The target was rhodocoxin, a bacterial protein with this sequence: MPQITYIDSDGNKHQVELPLGATIMEGAVQNDIKGIIAECGGSCMCATCHCYIAEDYLDKLPEMEEEEDEMLEGAVAPRTERSRLGCQVRISNALDGLVVEIPQEQ

The starting binder was a nanobody, numbered sequentially along its chain: EVQLVESGGRLVRTGGSLRLSCAASGDTFRHYYVGWFRQAPGKEREVVAEIIVNKGPPWHADFVKGRFTISRDNAKNTVYLQMNSLKPEDTAVYYCAAISWAFFSDGSLHWGQGTQVTVSS

A model of the two together, with the target as the first chain:
Amino acid sequence: MPQITYIDSDGNKHQVELPLGATIMEGAVQNDIKGIIAECGGSCMCATCHCYIAEDYLDKLPEMEEEEDEMLEGAVAPRTERSRLGCQVRISNALDGLVVEIPQEQ
Amino acid sequence: EVQLVESGGRLVRTGGSLRLSCAASGDTFRHYYVGWFRQAPGKEREVVAEIIVNKGPPWHADFVKGRFTISRDNAKNTVYLQMNSLKPEDTAVYYCAAISWAFFSDGSLHWGQGTQVTVSS
């Protein structure tokens, strides 16, 4: 299974194995990673699963859809080129070794 | 709901080549992850290759790098696995599987029924 490292909102690292097709948001919730709220349960109707994707992995993600782009404008933490909604990033084998940083606030 | 049909599996000799097809119906592949998996008798199912249909480079497991290539034809709603330099240990039932990456998807994994590949010495 792909291994993902979360840097939680306190800066602590958590290395977890996630199955193919799980989302970054689901992995964080299931492993009690601090900082992911996911108020909308992964329906992408809110920005509380905002996370920063390691720069080396940005090209391995699907194109950001317009709905995700619009939701990220509502994120509390600063939006950067590394910003994605964690409910919109699904685990694949190409993402093995991915480091995900959780913002300090949602 | 997407439905997947694999085809192209057959008997080939060691060193031979074969192309498998995974055709989708009931939905388009536009926003799908598609993976090829295989299961040999008495072994667990293992991932061979994967592709995000509308973006990104394909990914291949180390044990098939340089020999197998996953590709897509979006007009035909089909994903392929080109298998070259086949070895007896490549003998397995090959499955395609798909997960929707669409914005409102629930991430359900959909499997085909499989196609048998047999590599003789």

All structures and binding outcomes described here were predicted by computer rather than measured.

## Mutant 1

With S100Y, F103N and D106Y in CDR3, the nanobody was expected to be a far weaker binder than the starting design, which stayed the baseline. Its Phe103 had packed against target Cys44, Glu67, Glu68 and Gln88, whereas its Ser100 and Asp106 had only grazed target Arg90. The mutant could not be placed reliably on the target. Losing the well-packed ring was a plausible cause, though either new tyrosine could have contributed.

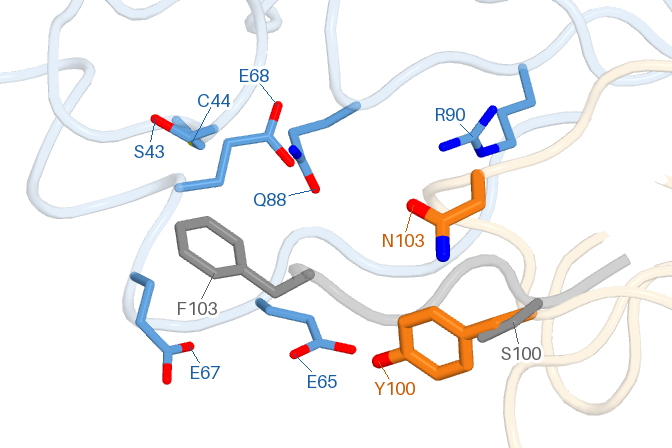
F103N and S100Y laid onto the baseline pose near target Cys44, Gln88 and Arg90, with old side chains gray, new ones orange and target residues blue. Dashes in these pictures mark polar contacts in a single prediction; some don't hold up in repeat predictions, and the text doesn't count them.

## Mutant 2

E50D, I52L and G56Y in CDR2 were expected to make a much weaker binder, and no dependable complex emerged. Binder Glu50 had hydrogen-bonded to both the backbone and side chain of target Asn93. Aspartate keeps the charge but is one carbon shorter, so it may have fallen short of those partners. The other mutations, beside target Pro62 and Asp59, could not be ruled out.

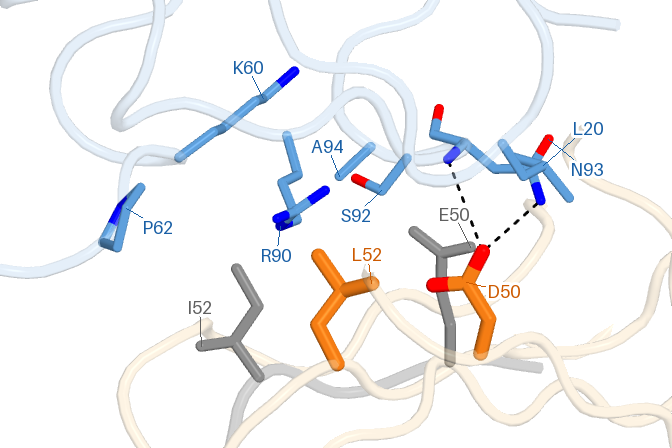
E50D and I52L with target Pro62, Ser92 and Asn93.

## Mutant 3

Combining K55R, W101V and L109F gave an expected stronger binder, which became the baseline. In CDR2, Arg55 kept lysine's packing on target Leu61, Pro62 and Glu63, but hydrogen-bonded to the backbone of Leu58 instead of Leu61. In CDR3, Val101 retained target Pro62 while giving up Arg90, and Phe109 reached target Leu20, a hydrophobic contact that leucine had not held. Any of the three could have helped.

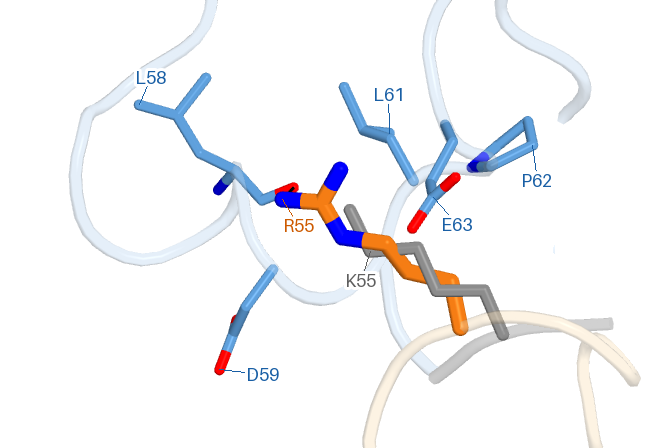
K55R with target Leu58, Leu61, Pro62 and Glu63.

## Mutant 4

The mutant carrying F103G and F104L was expected to be a weaker binder than the new baseline. Lacking a side chain, binder Gly103 merely brushed target Gln88, and binder Leu104 lost the ring's contacts with target Ser43 and Met45. The backbone hydrogen bond from binder Ser105 to target Arg90 also disappeared, suggesting that this stretch of CDR3 had loosened.

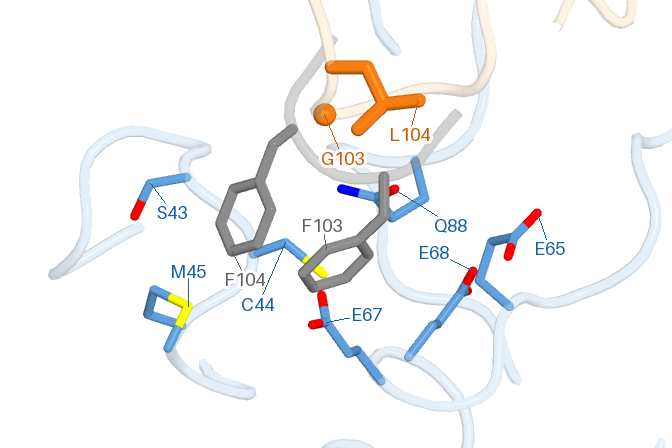
F103G and F104L with target Ser43, Cys44, Met45 and Gln88.

## Mutant 5

Y33L and F104G were expected to yield a stronger binder and were carried forward. In CDR1, Leu33 lay against target Ser92, as tyrosine had. Binder Gly104 traded packing on target Ser43 and Met45 for a backbone hydrogen bond to Gln88, and binder Ile99 gained contact with target Gly21. Glycine's flexibility may have let the loop settle closer. Since the ring at 104 was dispensable here, F103G became the likelier culprit in mutant 4.

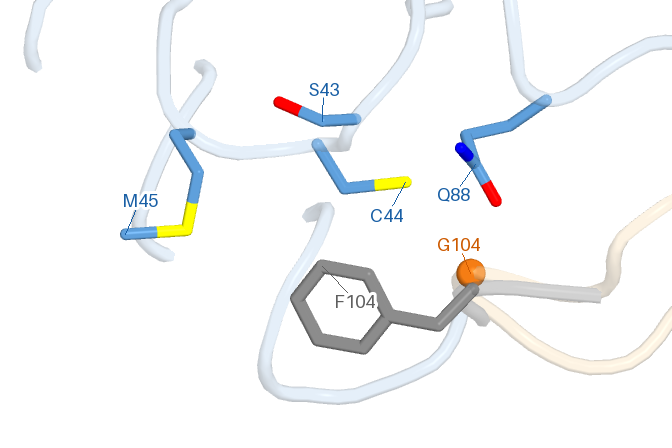
F104G with target Ser43, Met45 and Gln88.

## Mutant 6

After L33F, W59L and D106R, a far weaker binder was expected, with no trustworthy placement on the target. Binder Trp59 had covered target Asn93 and Ala94, and leucine may have been too small to replace its broad ring. Added bulk beside target Ser92, or a new positive charge near target Arg90, could also have hurt.

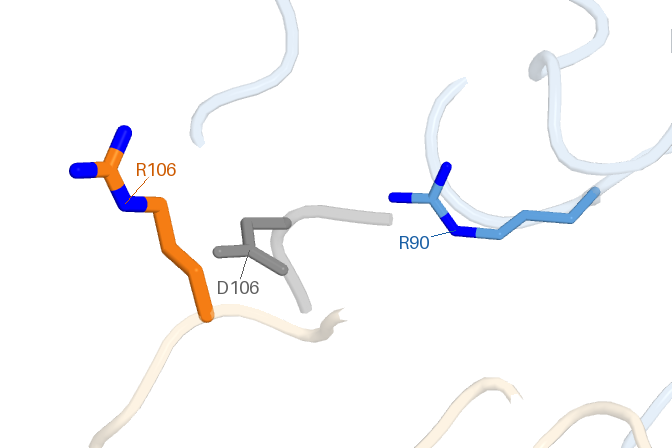
D106R laid onto the baseline pose beside target Arg90.

## Mutant 7

H31K, V101Y and D106Q produced what was expected to be a much weaker binder. Where binder Val101 had touched target Pro62, the tyrosine met a different patch, comprising Pro19, Ala22 and Glu26. Binder Lys31 made a backbone hydrogen bond to target Arg90, while CDR3 lost its contact with target Met71 and its bond to Gln88. These shifts suggested a displaced nanobody, whose new contacts did not repay the losses.

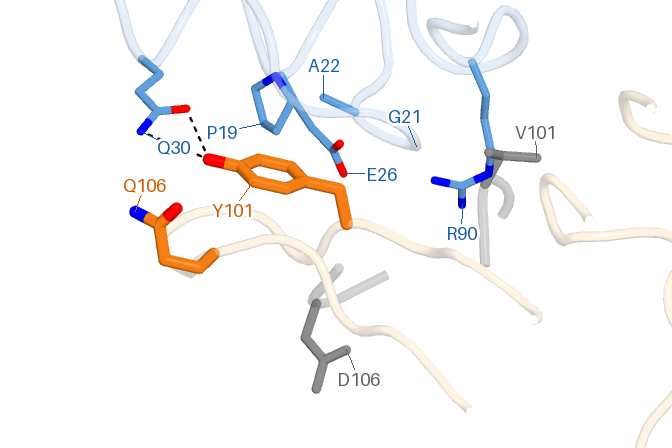
V101Y and D106Q with target Pro19, Ala22, Glu26 and Arg90, the baseline binder laid onto the mutant's pose.

## Mutant 8

Pairing N54S with the reversions R55K and V101W was expected to give a weaker binder. Binder Arg55 had by now been hydrogen-bonding to the backbones of both Leu58 and Leu61 on the target, and lysine made neither bond. Arginine's forked tip can donate to several carbonyl oxygens, which may explain the difference. Binder Trp101 added packing on target Leu61 and Arg90 without rescuing the mutant.

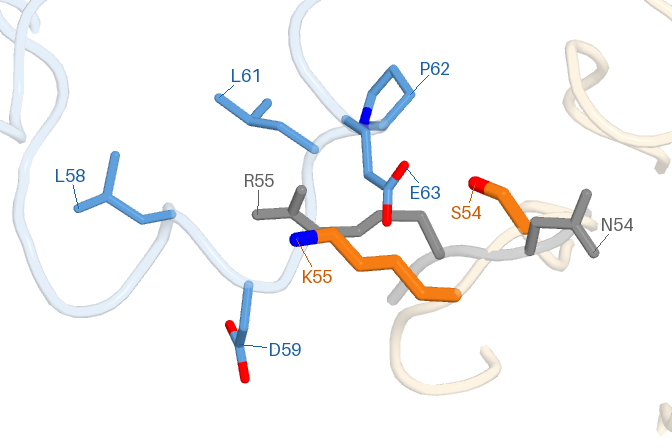
R55K and N54S with target Leu58, Leu61, Pro62 and Glu63.

## Mutant 9

For R30D, W59H and A102Y, the expectation was a far weaker binder, and the complex could not be modelled with confidence. Of the binder residues replaced, only Trp59 had packed firmly, against target Asn93 and Ala94. This second setback hinted that its large ring mattered, although a tyrosine at binder position 102 might also have crowded target Glu65 and Gln88.

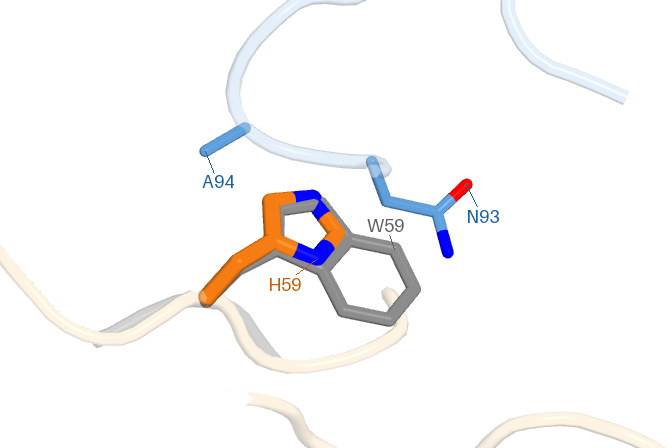
W59H with target Asn93 and Ala94.

## Mutant 10

The CDR2 mutations I52L, N54S and P58T were expected to make a stronger binder and entered the baseline. Binder Leu52 packed on target Leu61 and Pro62 just as isoleucine had. The nanobody's Ser54 stayed marginal, its Thr58 made no lasting contact, and its Arg55 even lost the bond to target Leu58. The contacts did not explain this gain.

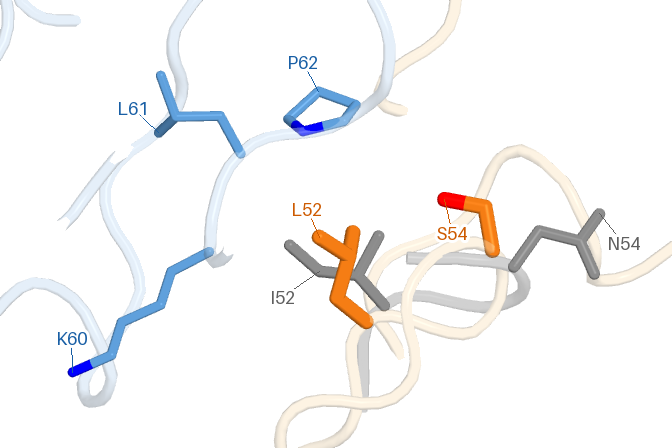
I52L and N54S with target Lys60, Leu61 and Pro62.

## Mutant 11

With F29L, P57V and S108E, a stronger binder was again expected, and all three were kept. Binder Val57 took over proline's contact with target Lys60, while binder positions 29 and 108 had no steady partner before or after. Replacing the rigid proline may have relaxed CDR2, but the contacts offered no clear reason.

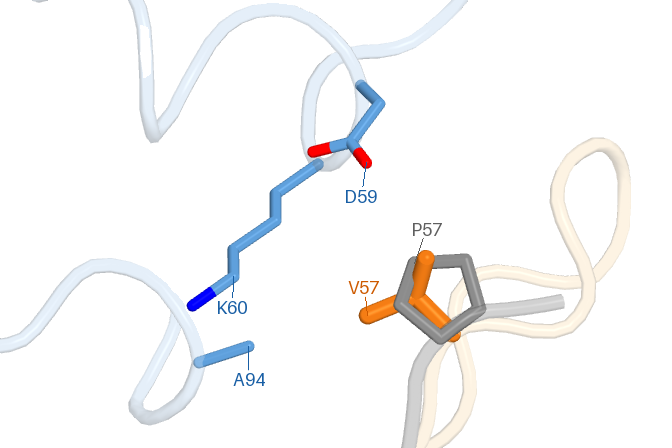
P57V with target Asp59, Lys60 and Ala94.

## Mutant 12

R55K, I99Q and F109Y left the nanobody an expected weaker binder. Its Lys55 kept the hydrogen bond to target Leu61 but packed only on Glu63. Its Gln99 lost target Gly21, its Tyr109 only skimmed target Leu20, and its Phe37 and Glu50 came away from that leucine too. More polar side chains probably suited this hydrophobic patch less well.

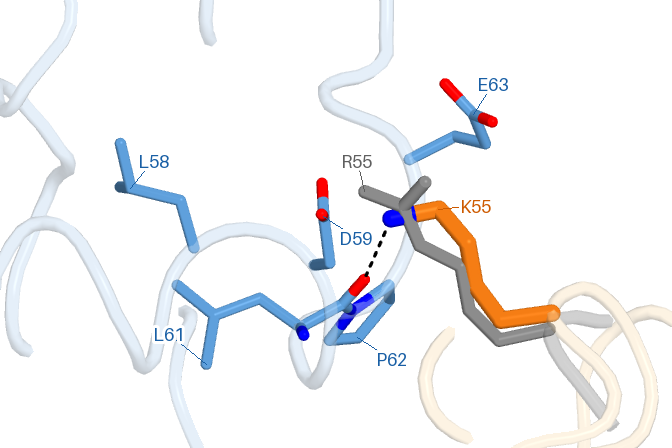
R55K with target Asp59, Leu61 and Glu63.

## Mutant 13

The combination of I99V, S100N and G107K was expected to be a weaker binder. It nevertheless gained a salt bridge from binder Lys107 to target Glu26 and backbone hydrogen bonds to target Arg90. However, binder Val99 lost isoleucine's packing on target Gly21 and Arg90, and binder Ser105 lost a hydrogen bond to that arginine. These losses may have mattered more, since exposed salt bridges often contribute little in water.

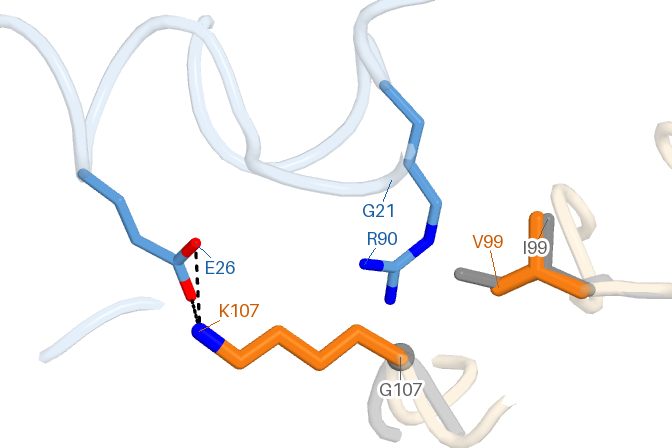
G107K and I99V with target Gly21, Glu26 and Arg90.

## Mutant 14

From S54P, R55L and G104K, a weaker binder was expected. Binder Leu55 rested against target Lys60 and Leu61, but its hydrocarbon side chain could neither hydrogen-bond to the target backbone nor complement the acidic Asp59 and Glu63. Binder Lys104 preserved the backbone bond to target Gln88, so suspicion fell mainly on the CDR2 changes.

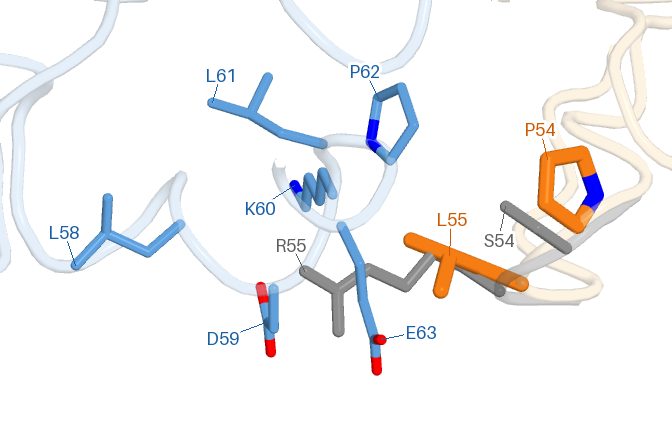
R55L and S54P with target Asp59, Lys60, Leu61 and Glu63.

## Mutant 15

L33K, F103Y and G107A were expected to produce a far weaker binder, for which no reliable pose was found. Binder Phe103 had nestled among target Cys44, Glu65, Glu67, Glu68, Met71 and Gln88, where there may have been no room for tyrosine's hydroxyl. Placing a charged lysine against target Ser92 was another possible cost.

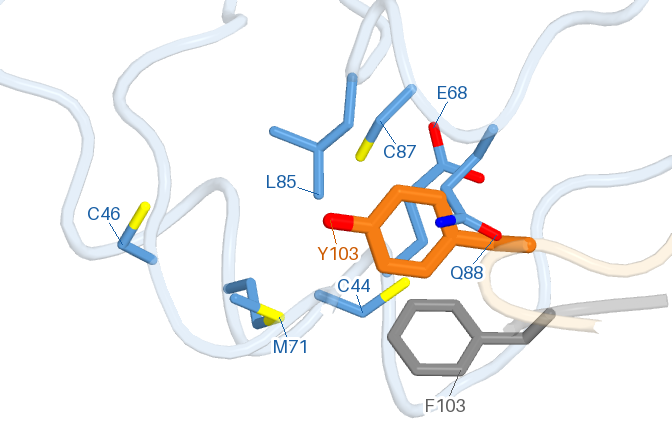
F103Y laid onto the baseline pose among target Cys44, Glu68, Met71 and Gln88.

## Mutant 16

Swapping two rings for leucines, through F103L and F109L, gave an expected weaker binder. Binder Leu103 kept much of its site but no longer reached target Glu68 or Met71, and binder Leu109 lost hold of target Leu20. Both positions remained hydrophobic, so size and shape appeared to matter at one or both.

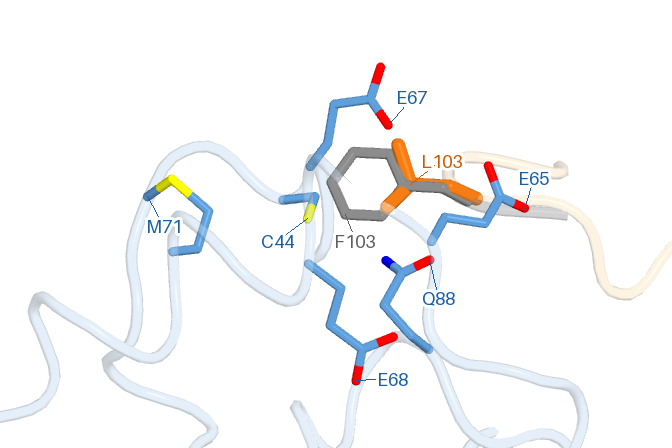
F103L with target Cys44, Glu68, Met71 and Gln88.

## Mutant 17

With G104A and D106S, the nanobody was expected to be about as strong a binder as the baseline, and neither mutation was kept. Binder Ala104 maintained the backbone hydrogen bond to target Gln88, suggesting that a methyl group fitted there. Binder Ser106 added a backbone bond to target Arg90 without evident benefit.

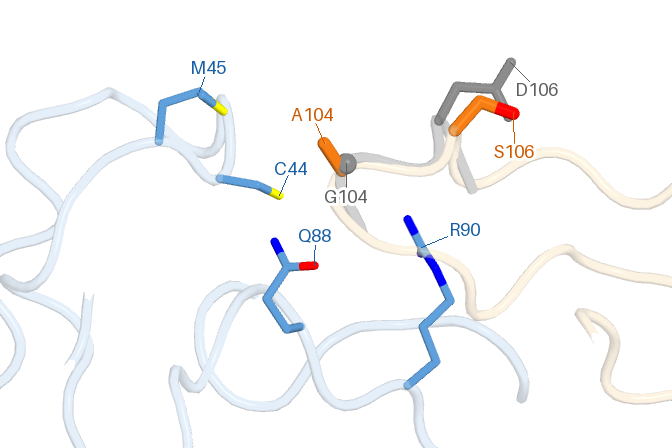
G104A and D106S with target Gln88 and Arg90.

## Mutant 18

L33R, R55S and F103E together made an expected far weaker binder, whose position on the target was uncertain. Binder Glu103 would have brought a negative charge among target Glu65, Glu67 and Glu68, and binder Ser55 probably lacked the reach to bond with target Leu61. With a new charge beside target Ser92 as well, the blame could not be apportioned.

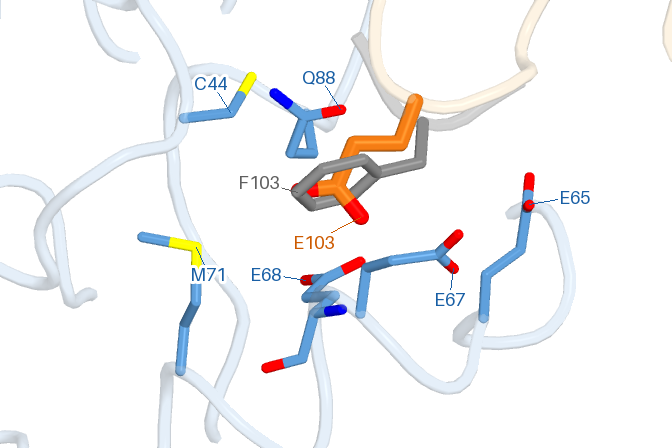
F103E laid onto the baseline pose among target Glu65, Glu67, Glu68 and Met71.

## Mutant 19

The mutant bearing R55M, V57M and G104H was expected to be a weaker binder. Binder Met55, long but uncharged, touched target Glu63 without bonding to Leu61, and binder His104 lost the backbone bond to target Gln88. New packing between binder Met57 and target Ala94 apparently did not compensate.

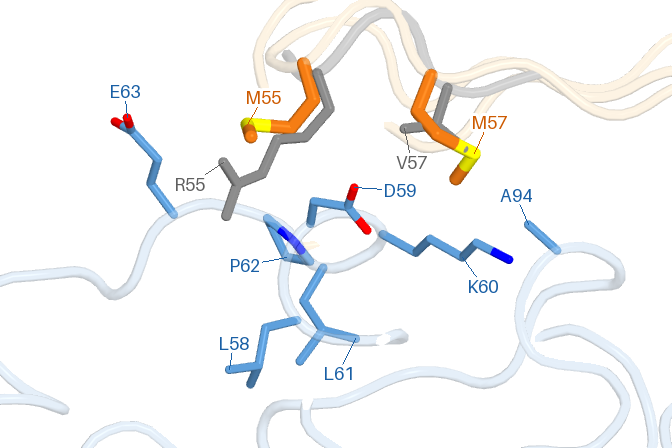
R55M and V57M with target Lys60, Leu61, Glu63 and Ala94.

## What the predictions favored

Mutant 11 was the best design overall and was expected to be a far stronger binder than the start. It carried F29L, Y33L, I52L, N54S, K55R, P57V, P58T, W101V, F104G, S108E and L109F.

Its sequence was: EVQLVESGGRLVRTGGSLRLSCAASGDTLRHYLVGWFRQAPGKEREVVAEILVSRGVTWHADFVKGRFTISRDNAKNTVYLQMNSLKPEDTAVYYCAAISVAFGSDGEFHWGQGTQVTVSS

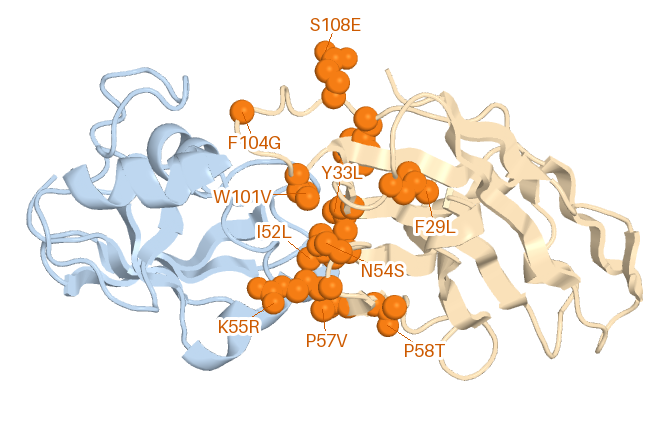
The final complex, with the target pale blue, the binder pale orange and side chains that differ from the start as orange spheres.

Because mutations always came in groups, preferences at single positions remained inferences. In CDR3, the predictions favored Phe103 in the site lined by target Cys44, Met71, Gln88 and several glutamates, followed by glycine or alanine at 104, bonded through its backbone to target Gln88. They also favored hydrophobic Ile99 and Phe109 on the binder against target Gly21 and Leu20, a compact Val101 against target Pro62, and Ser105 hydrogen-bonded to target Arg90.

In CDR2, they favored Arg55, reaching the target backbone at Leu61 near acidic side chains, along with Glu50 bonded to target Asn93 and Trp59 covering target Asn93 and Ala94. Aliphatic side chains at binder positions 33, 52 and 57 supplied further packing.

The predictions argued against replacing the binder's Phe103 or Arg55, shortening its Glu50 or Trp59, charging position 33, enlarging position 101, or making positions 99 and 109 smaller or more polar.